The target was an EthD family reductase from a Rhodospirillaceae bacterium: MSENILVVLTNPVAGKEDEFNDWYSNIHIQEICQLSGFKSAQRFKLGDAQMGPGGAHGYLAIYEIDGDPAAALEALKAARPDLNMTDALDRDTTSVLTFGAITAKVTAS

The starting binder was a nanobody: EVQLQASGGGFVQPGGSLRLSCAASGATSGTYAMGWFRQAPGKEREFVSAIAIGGRETHYYADSVKGRFTISRDNSKNTVYLQMNSLRAEDTATYYCAWFIKESRGRLKTYWGQGTQVTVSS

Computed backbone of the complex, before any changes:
Amino acid sequence: MSENILVVLTNPVAGKEDEFNDWYSNIHIQEICQLSGFKSAQRFKLGDAQMGPGGAHGYLAIYEIDGDPAAALEALKAARPDLNMTDALDRDTTSVLTFGAITAKVTAS
Amino acid sequence: EVQLQASGGGFVQPGGSLRLSCAASGATSGTYAMGWFRQAPGKEREFVSAIAIGGRETHYYADSVKGRFTISRDNSKNTVYLQMNSLRAEDTATYYCAWFIKESRGRLKTYWGQGTQVTVSS
């Protein structure tokens, strides 16, 4: 019994961060989240507080997958010609990964 | 340059309806999406609904408004609408329309309206 997520790590093209965030936060995240196999989405920015040197990515999007991750990825692939994509996204450093939960969610009391 | 005129806000009782309008003028070629956002005092601006037209036309809704709000457009008038039904107190906010434009050389730019107040109170 596992919940699956899509993890997308990204950077803006240098000098285009405002365009990148406008596109991603206002439209792109909705377009992806509404595809077959996705049920939620949230964007995050790399924080100032870190345990060590920062990561190679300034931004993260996490999508919860509803059902089979392979089917969700196929839906994303099929949708790409119709997506509104910005030149402000640095495609060379974009990382797209799926993960499955291996524990129940643990919450603090 | 794009200029946005939003209207249709007002005071309404819970369960009531309002229809917002936003007319765009100026250099609107290159529009790939248009939509509505809202902001209550002391809160972040949040997404409400959008029409994306960069490929197949698709309508999007925030979970909090699905089934109650309907976005539509009239391309001949360069206008986007938000029909808001079954209004609740938590819908109280300033509503902003936005136009999303792909400008020359492929730059994406967002234009914002000045906002229209919606107040839902018994």

Residues are numbered sequentially along each chain, without an antibody numbering scheme. All structures were computed, and every change in binding reflects how a predictive model rated the interface, with nothing measured.

The site combined a helical surface with a neighbouring loop. The nanobody's A33 in CDR1 and F100 in CDR3 rested on target I27, with F100 also reaching N26. Framework residues F37, F47 and Y60 lay along target N26, Q30, E31 and Q34. Binder Y32 met target N84, while L108 lay against target E19, W23 and T86 and made a backbone hydrogen bond to E19. Each design was compared with its parent, the best sequence up to that point.

The first design combined Y32F, G55Y and L108F, and it ranked worse. The swaps removed a hydroxyl beside target N84, added a ring near target D82 and enlarged the leucine against target W23. The model could not place this variant reliably, so no new contacts could be read.

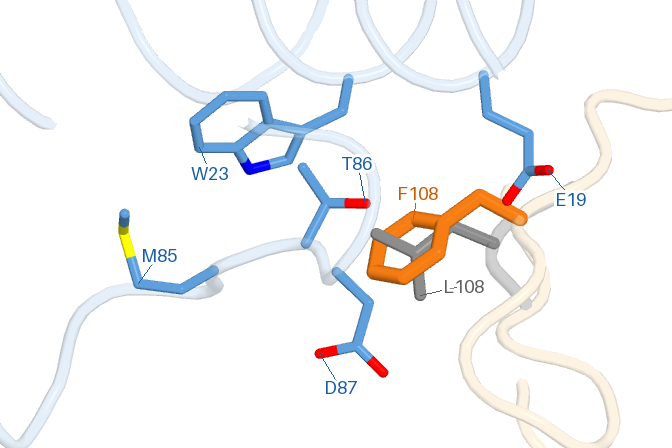
L108F near target E19, W23 and T86, with the old side chain in gray, the new one in orange and target residues in blue, as in all close-ups. Here and below, any dashes link polar atoms that lie close in one sampled model; the text follows the consensus of the predictions, so the two can differ.

With Y32R, F100L and R107H, predicted binding was weaker, and the docking became uncertain. Binder R107 had only grazed target E19, but the other swaps removed aromatic rings from target N84 and from N26 and I27. Losing those broad surfaces may have mattered.

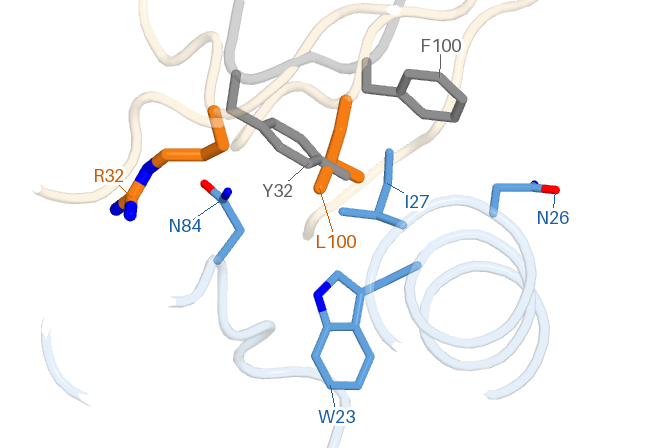
F100L and Y32R beside target W23, N26, I27 and N84.

Y32H, G54S and L108H together were predicted to be damaging. Histidine put a polar ring where leucine had covered target W23 and a smaller ring beside target N84, while serine replaced a CDR2 glycine at the edge of target D82 and N84. No dependable complex emerged to separate these effects.

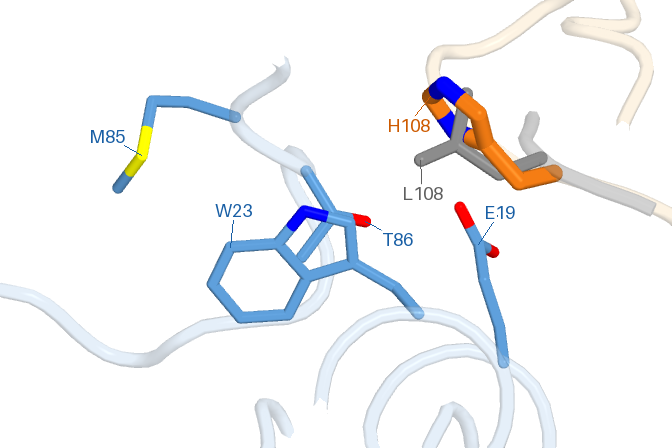
L108H laid onto the parent's pose, with target E19, W23, M85 and T86.

The CDR3 pair R107Y and L108V also ranked worse, with no settled binding mode. The design gave up a positive charge near the acidic target E19. Valine, shorter than leucine and branched close to the backbone, may also have fallen short of target W23 and T86.

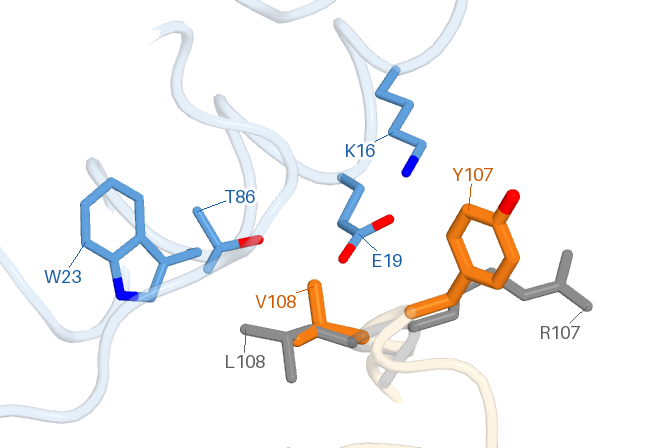
L108V and R107Y laid onto the parent's pose, near target K16, E19, W23 and T86.

A design carrying A33L, A50L and A52P was predicted to bind more weakly. Binder A33 had sat against target I27, A50 had brushed the same residue, and A52 had skirted target E31 and N84. Larger side chains may have crowded this face, or proline strained CDR2, but the model gave no trustworthy arrangement to check.

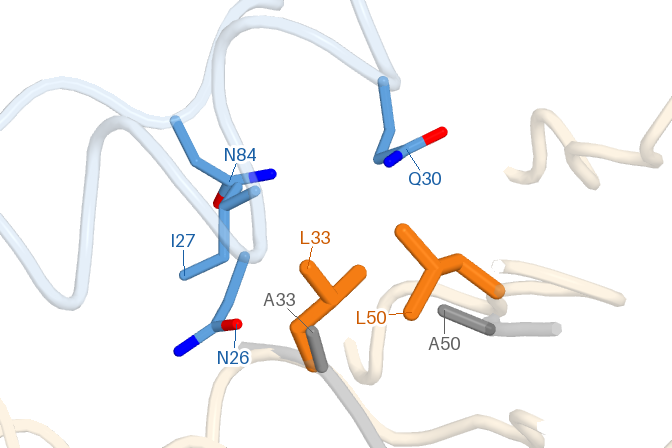
A33L and A50L beside target N26, I27, Q30 and N84.

L108G on its own weakened predicted binding and left the nanobody's position in doubt. Glycine retained a backbone able to hydrogen bond but offered no side chain to target E19, W23 and T86. This single swap suggested that the leucine supplied useful packing, loop stiffness or both.

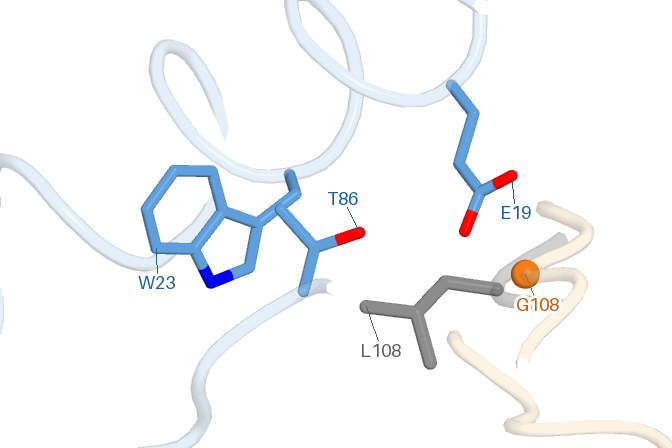
L108G laid onto the parent's pose, facing target E19, W23 and T86.

Combining G54S with F100L gave a design that ranked worse and could not be docked convincingly. Leucine kept position 100 hydrophobic but lacked the flat ring that had covered target N26 and I27. Both swaps had appeared in earlier losses, always in company, so neither could be blamed alone.

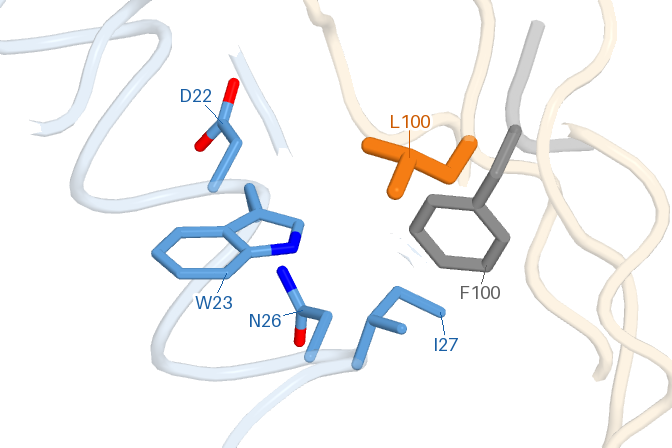
F100L beside target D22, W23, N26 and I27.

For G54N with F100Y, predicted binding was again weaker. Tyrosine preserved the ring over target N26 and I27 but added a hydroxyl, which is costly to bury without a partner. Asparagine added polar bulk near target D82 and N84. With the complex unresolved, either could have been responsible.

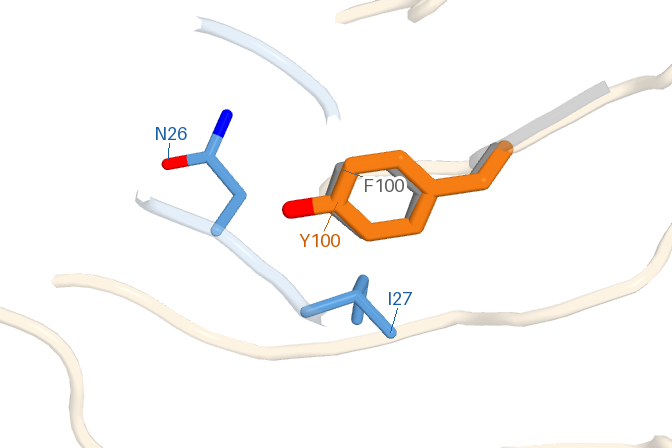
F100Y laid onto the parent's pose, next to target N26 and I27.

A33H, A52H and G54N were jointly predicted to be damaging, and no reliable pose resulted. Three very small residues facing target I27, E31, D82 and N84 all became larger and more polar, perhaps preventing a close approach. The starting nanobody remained the parent.

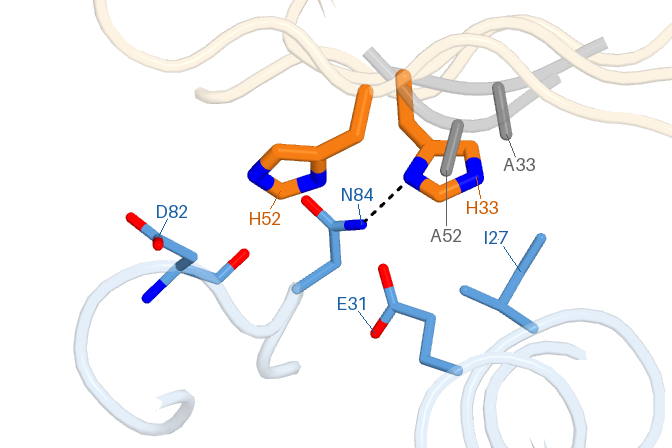
A33H and A52H near target I27, E31, D82 and N84.

The CDR3 swaps G106L, R107N and L108M produced a design that ranked better. Where glycine had hardly reached target E19, L106 now lay against target K16 and D87. N107 remained marginal. M108 gave up the E19 contacts, kept target W23 and T86, and extended to N84 and M85, as a flexible, unbranched chain can.

Elsewhere, binder R105 gained backbone hydrogen bonds to target T86 and D87, and R56 gained one to target D82. The gain plausibly came from a closer fit along the target loop, though no single swap could take the credit. All three were carried forward.

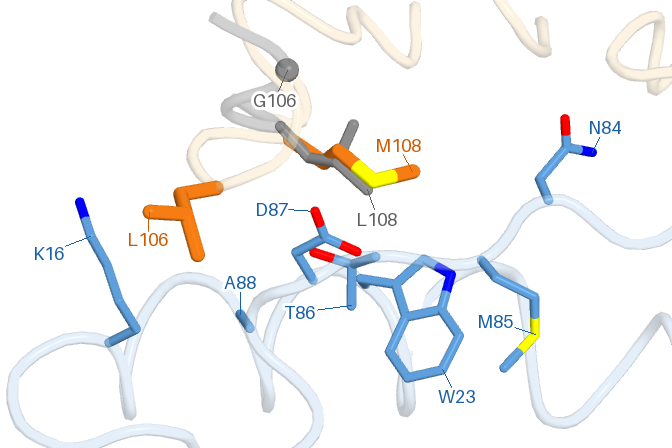
L108M and G106L with target K16, W23 and the loop from N84 to A88.

On this new parent, G54F, T58I and L106G ranked worse. Binder F54 traded glycine's backbone hydrogen bond to target N84 for packing on E31, D82, L83 and N84, while position 58 made no consistent contact before or after. G106 lost the packing on target K16 and D87.

Binder M108 regained target E19 and Y32 reached target W23, but the backbone hydrogen bonds of R56 and R105 disappeared. The added packing apparently did not make up for the loosened hold on the loop.

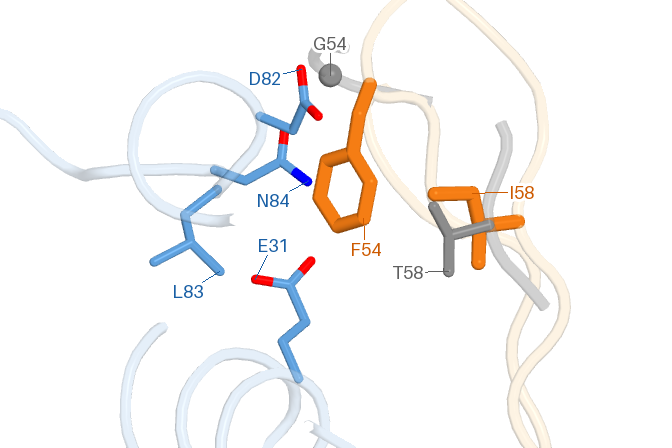
G54F and T58I with target E31, D82, L83 and N84.

A52I with F100W was predicted to bind far more weakly, and the model lost a clear placement. Both swaps added bulk, one at the fringe of target E31 and N84 and the other directly over target N26 and I27. Crowding was a reasonable but unconfirmed explanation.

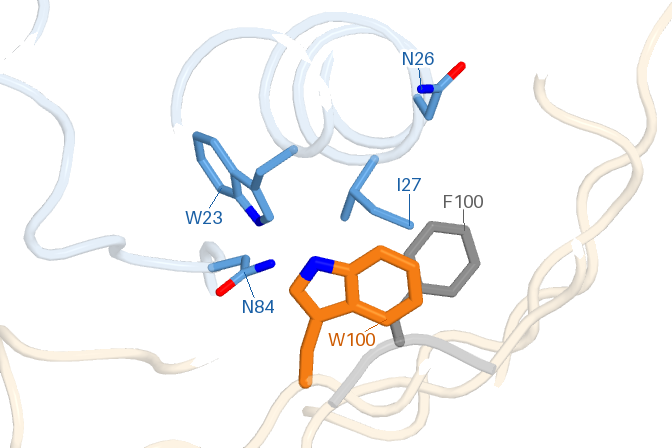
F100W beside target W23, N26, I27 and N84.

T58I alone ranked far better and entered the parent. Threonine at this CDR2 position had held no lasting contact, whereas isoleucine packed against target D82. Even an acidic residue offers carbon atoms to pack on, and isoleucine may also have steadied CDR2. The same swap had been part of a losing design with G54F and L106G, showing how a combination can hide a useful change.

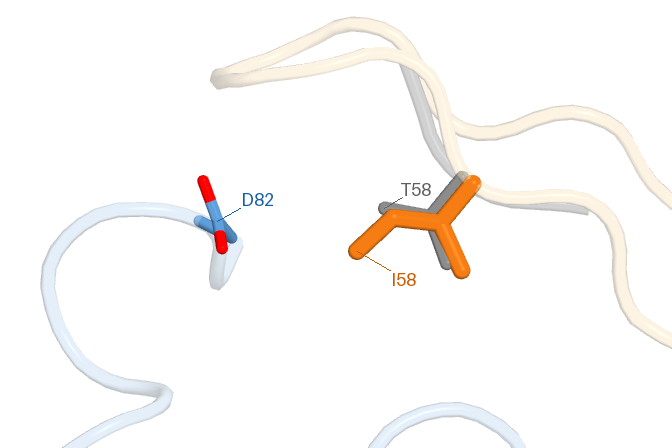
T58I next to target D82.

R56L and M108Y made predicted binding far weaker, leaving no credible complex. Binder R56 had held target D82 through packing, a backbone hydrogen bond and a salt bridge, and leucine could not supply the charge. Tyrosine put a rigid ring where methionine had followed target N84, M85 and T86.

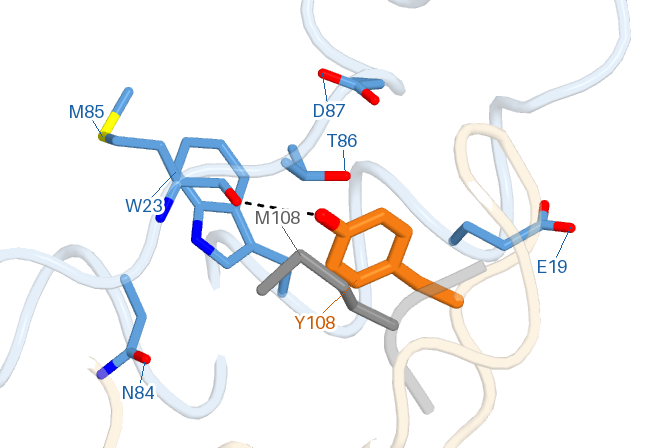
M108Y near target E19, W23 and the loop from N84 to D87.

The combination of G54A, R56K and F100R ranked far worse, without a well-defined pose. Alanine added a methyl where glycine had hydrogen bonded to target N84, and lysine kept the charge facing target D82. The harshest change chemically was probably arginine, which brought a charge to the hydrophobic target I27, although it was not tested separately.

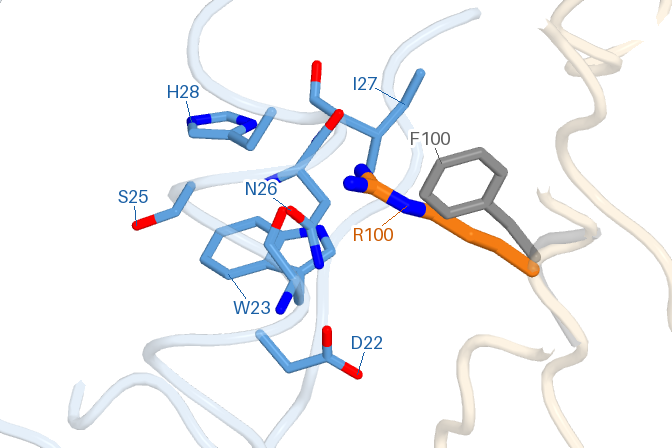
F100R laid onto the parent's pose, among target D22, W23, N26, I27 and H28.

By itself, G54F was predicted to be very damaging. The parent's glycine had made a backbone hydrogen bond to target N84, and the variant no longer docked with confidence. Phenylalanine had found contacts in the earlier design that also carried L106G, but that too had lost, suggesting that a large ring here disturbed the fit along the loop.

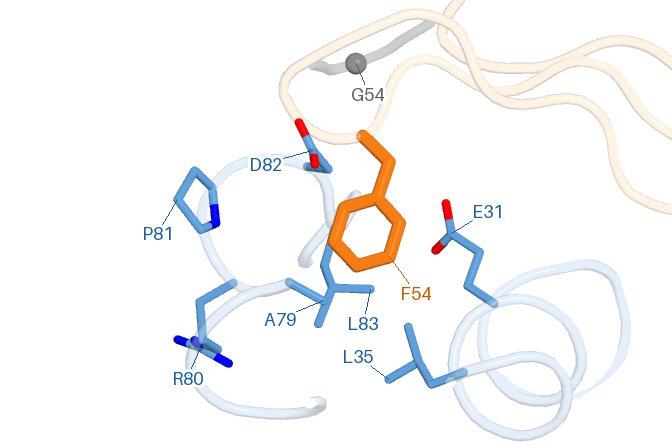
G54F laid onto the parent's pose, with target E31, L35 and A79 to L83.

With Y32M and R105S, predicted binding was much weaker and the placement unreliable. In the parent, Y32 had spanned target I27 and N84, while R105 had packed and formed a salt bridge with target D87 alongside its backbone hydrogen bonds. Serine could not replace that reach or charge, though the lost tyrosine ring may have contributed too.

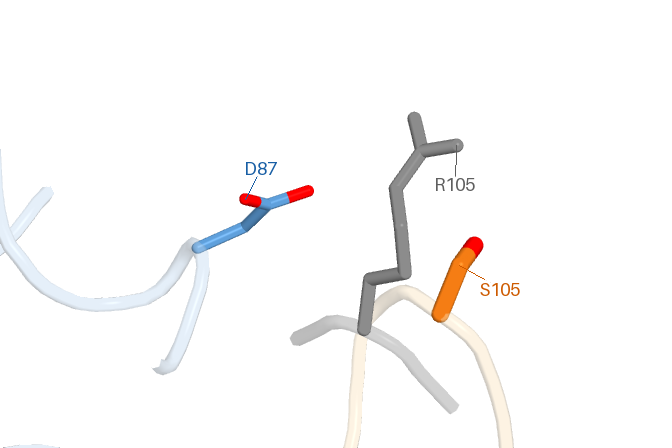
R105S laid onto the parent's pose, opposite target D87.

G54A paired with G55R ranked better, and both swaps were kept. Binder A54 packed on target D82 in place of glycine's hydrogen bond to N84, and neighbouring I53 now made a backbone hydrogen bond to N84. Where G55 had been peripheral, R55 packed on target P81, hydrogen bonded to it backbone to backbone, and formed a salt bridge with D82.

Binder R56 lost its backbone hydrogen bond but kept its salt bridge to D82. A second positive charge plausibly suited this acidic spot, though the two swaps shared the credit.

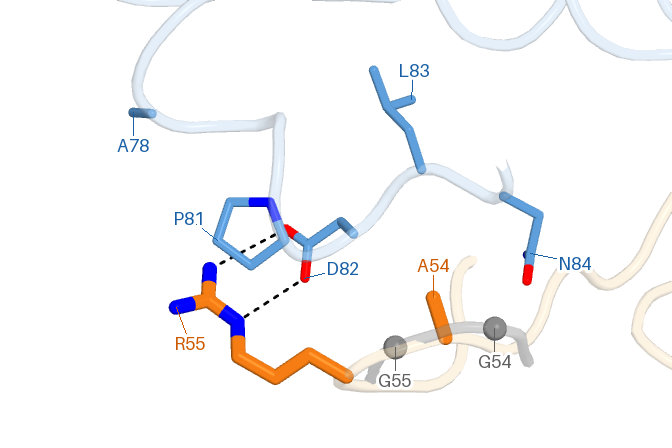
G55R and G54A with target A78 and P81 to N84.

That design was the best overall and ranked far better than the start, with a confidently predicted interface. It carried G54A, G55R, T58I, G106L, R107N and L108M: EVQLQASGGGFVQPGGSLRLSCAASGATSGTYAMGWFRQAPGKEREFVSAIAIARREIHYYADSVKGRFTISRDNSKNTVYLQMNSLRAEDTATYYCAWFIKESRLNMKTYWGQGTQVTVSS

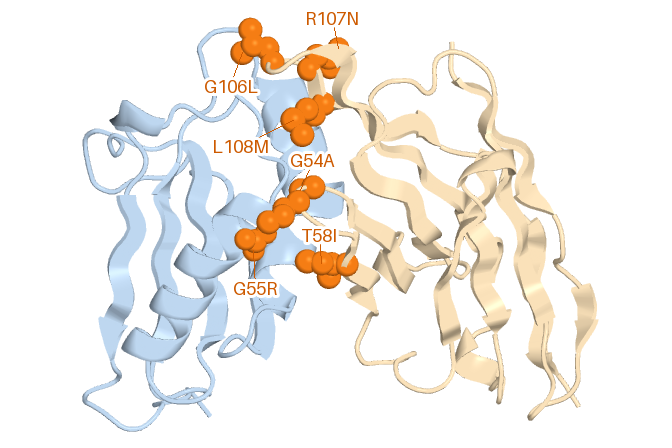
The whole final complex, with the target in pale blue, the binder in pale orange and side chains that differ from the start as orange spheres.

The predictions favored a binder that held the target loop from P81 to D87 at both ends. Around target D82, they favored arginines at binder positions 55 and 56, isoleucine at 58 and a small residue at 54. At the other end, they favored R105 paired with target D87, leucine at 106 against target K16 and D87, and a flexible hydrophobic methionine at 108 along target N84 to T86. Backbone hydrogen bonds to the loop accompanied this packing.

On the helical surface, the best model retained Y32, a small A33 and F100 over target I27, with framework aromatics along target N26, Q30, E31 and Q34, and T110 hydrogen bonded to target D22. The predictions argued most directly against phenylalanine at 54 and glycine at 108. Designs that replaced Y32 or F100, enlarged the alanines at 33, 50 or 52, put a ring at 108, or removed R56 or R105 also ranked worse, although those warnings rested on combined swaps.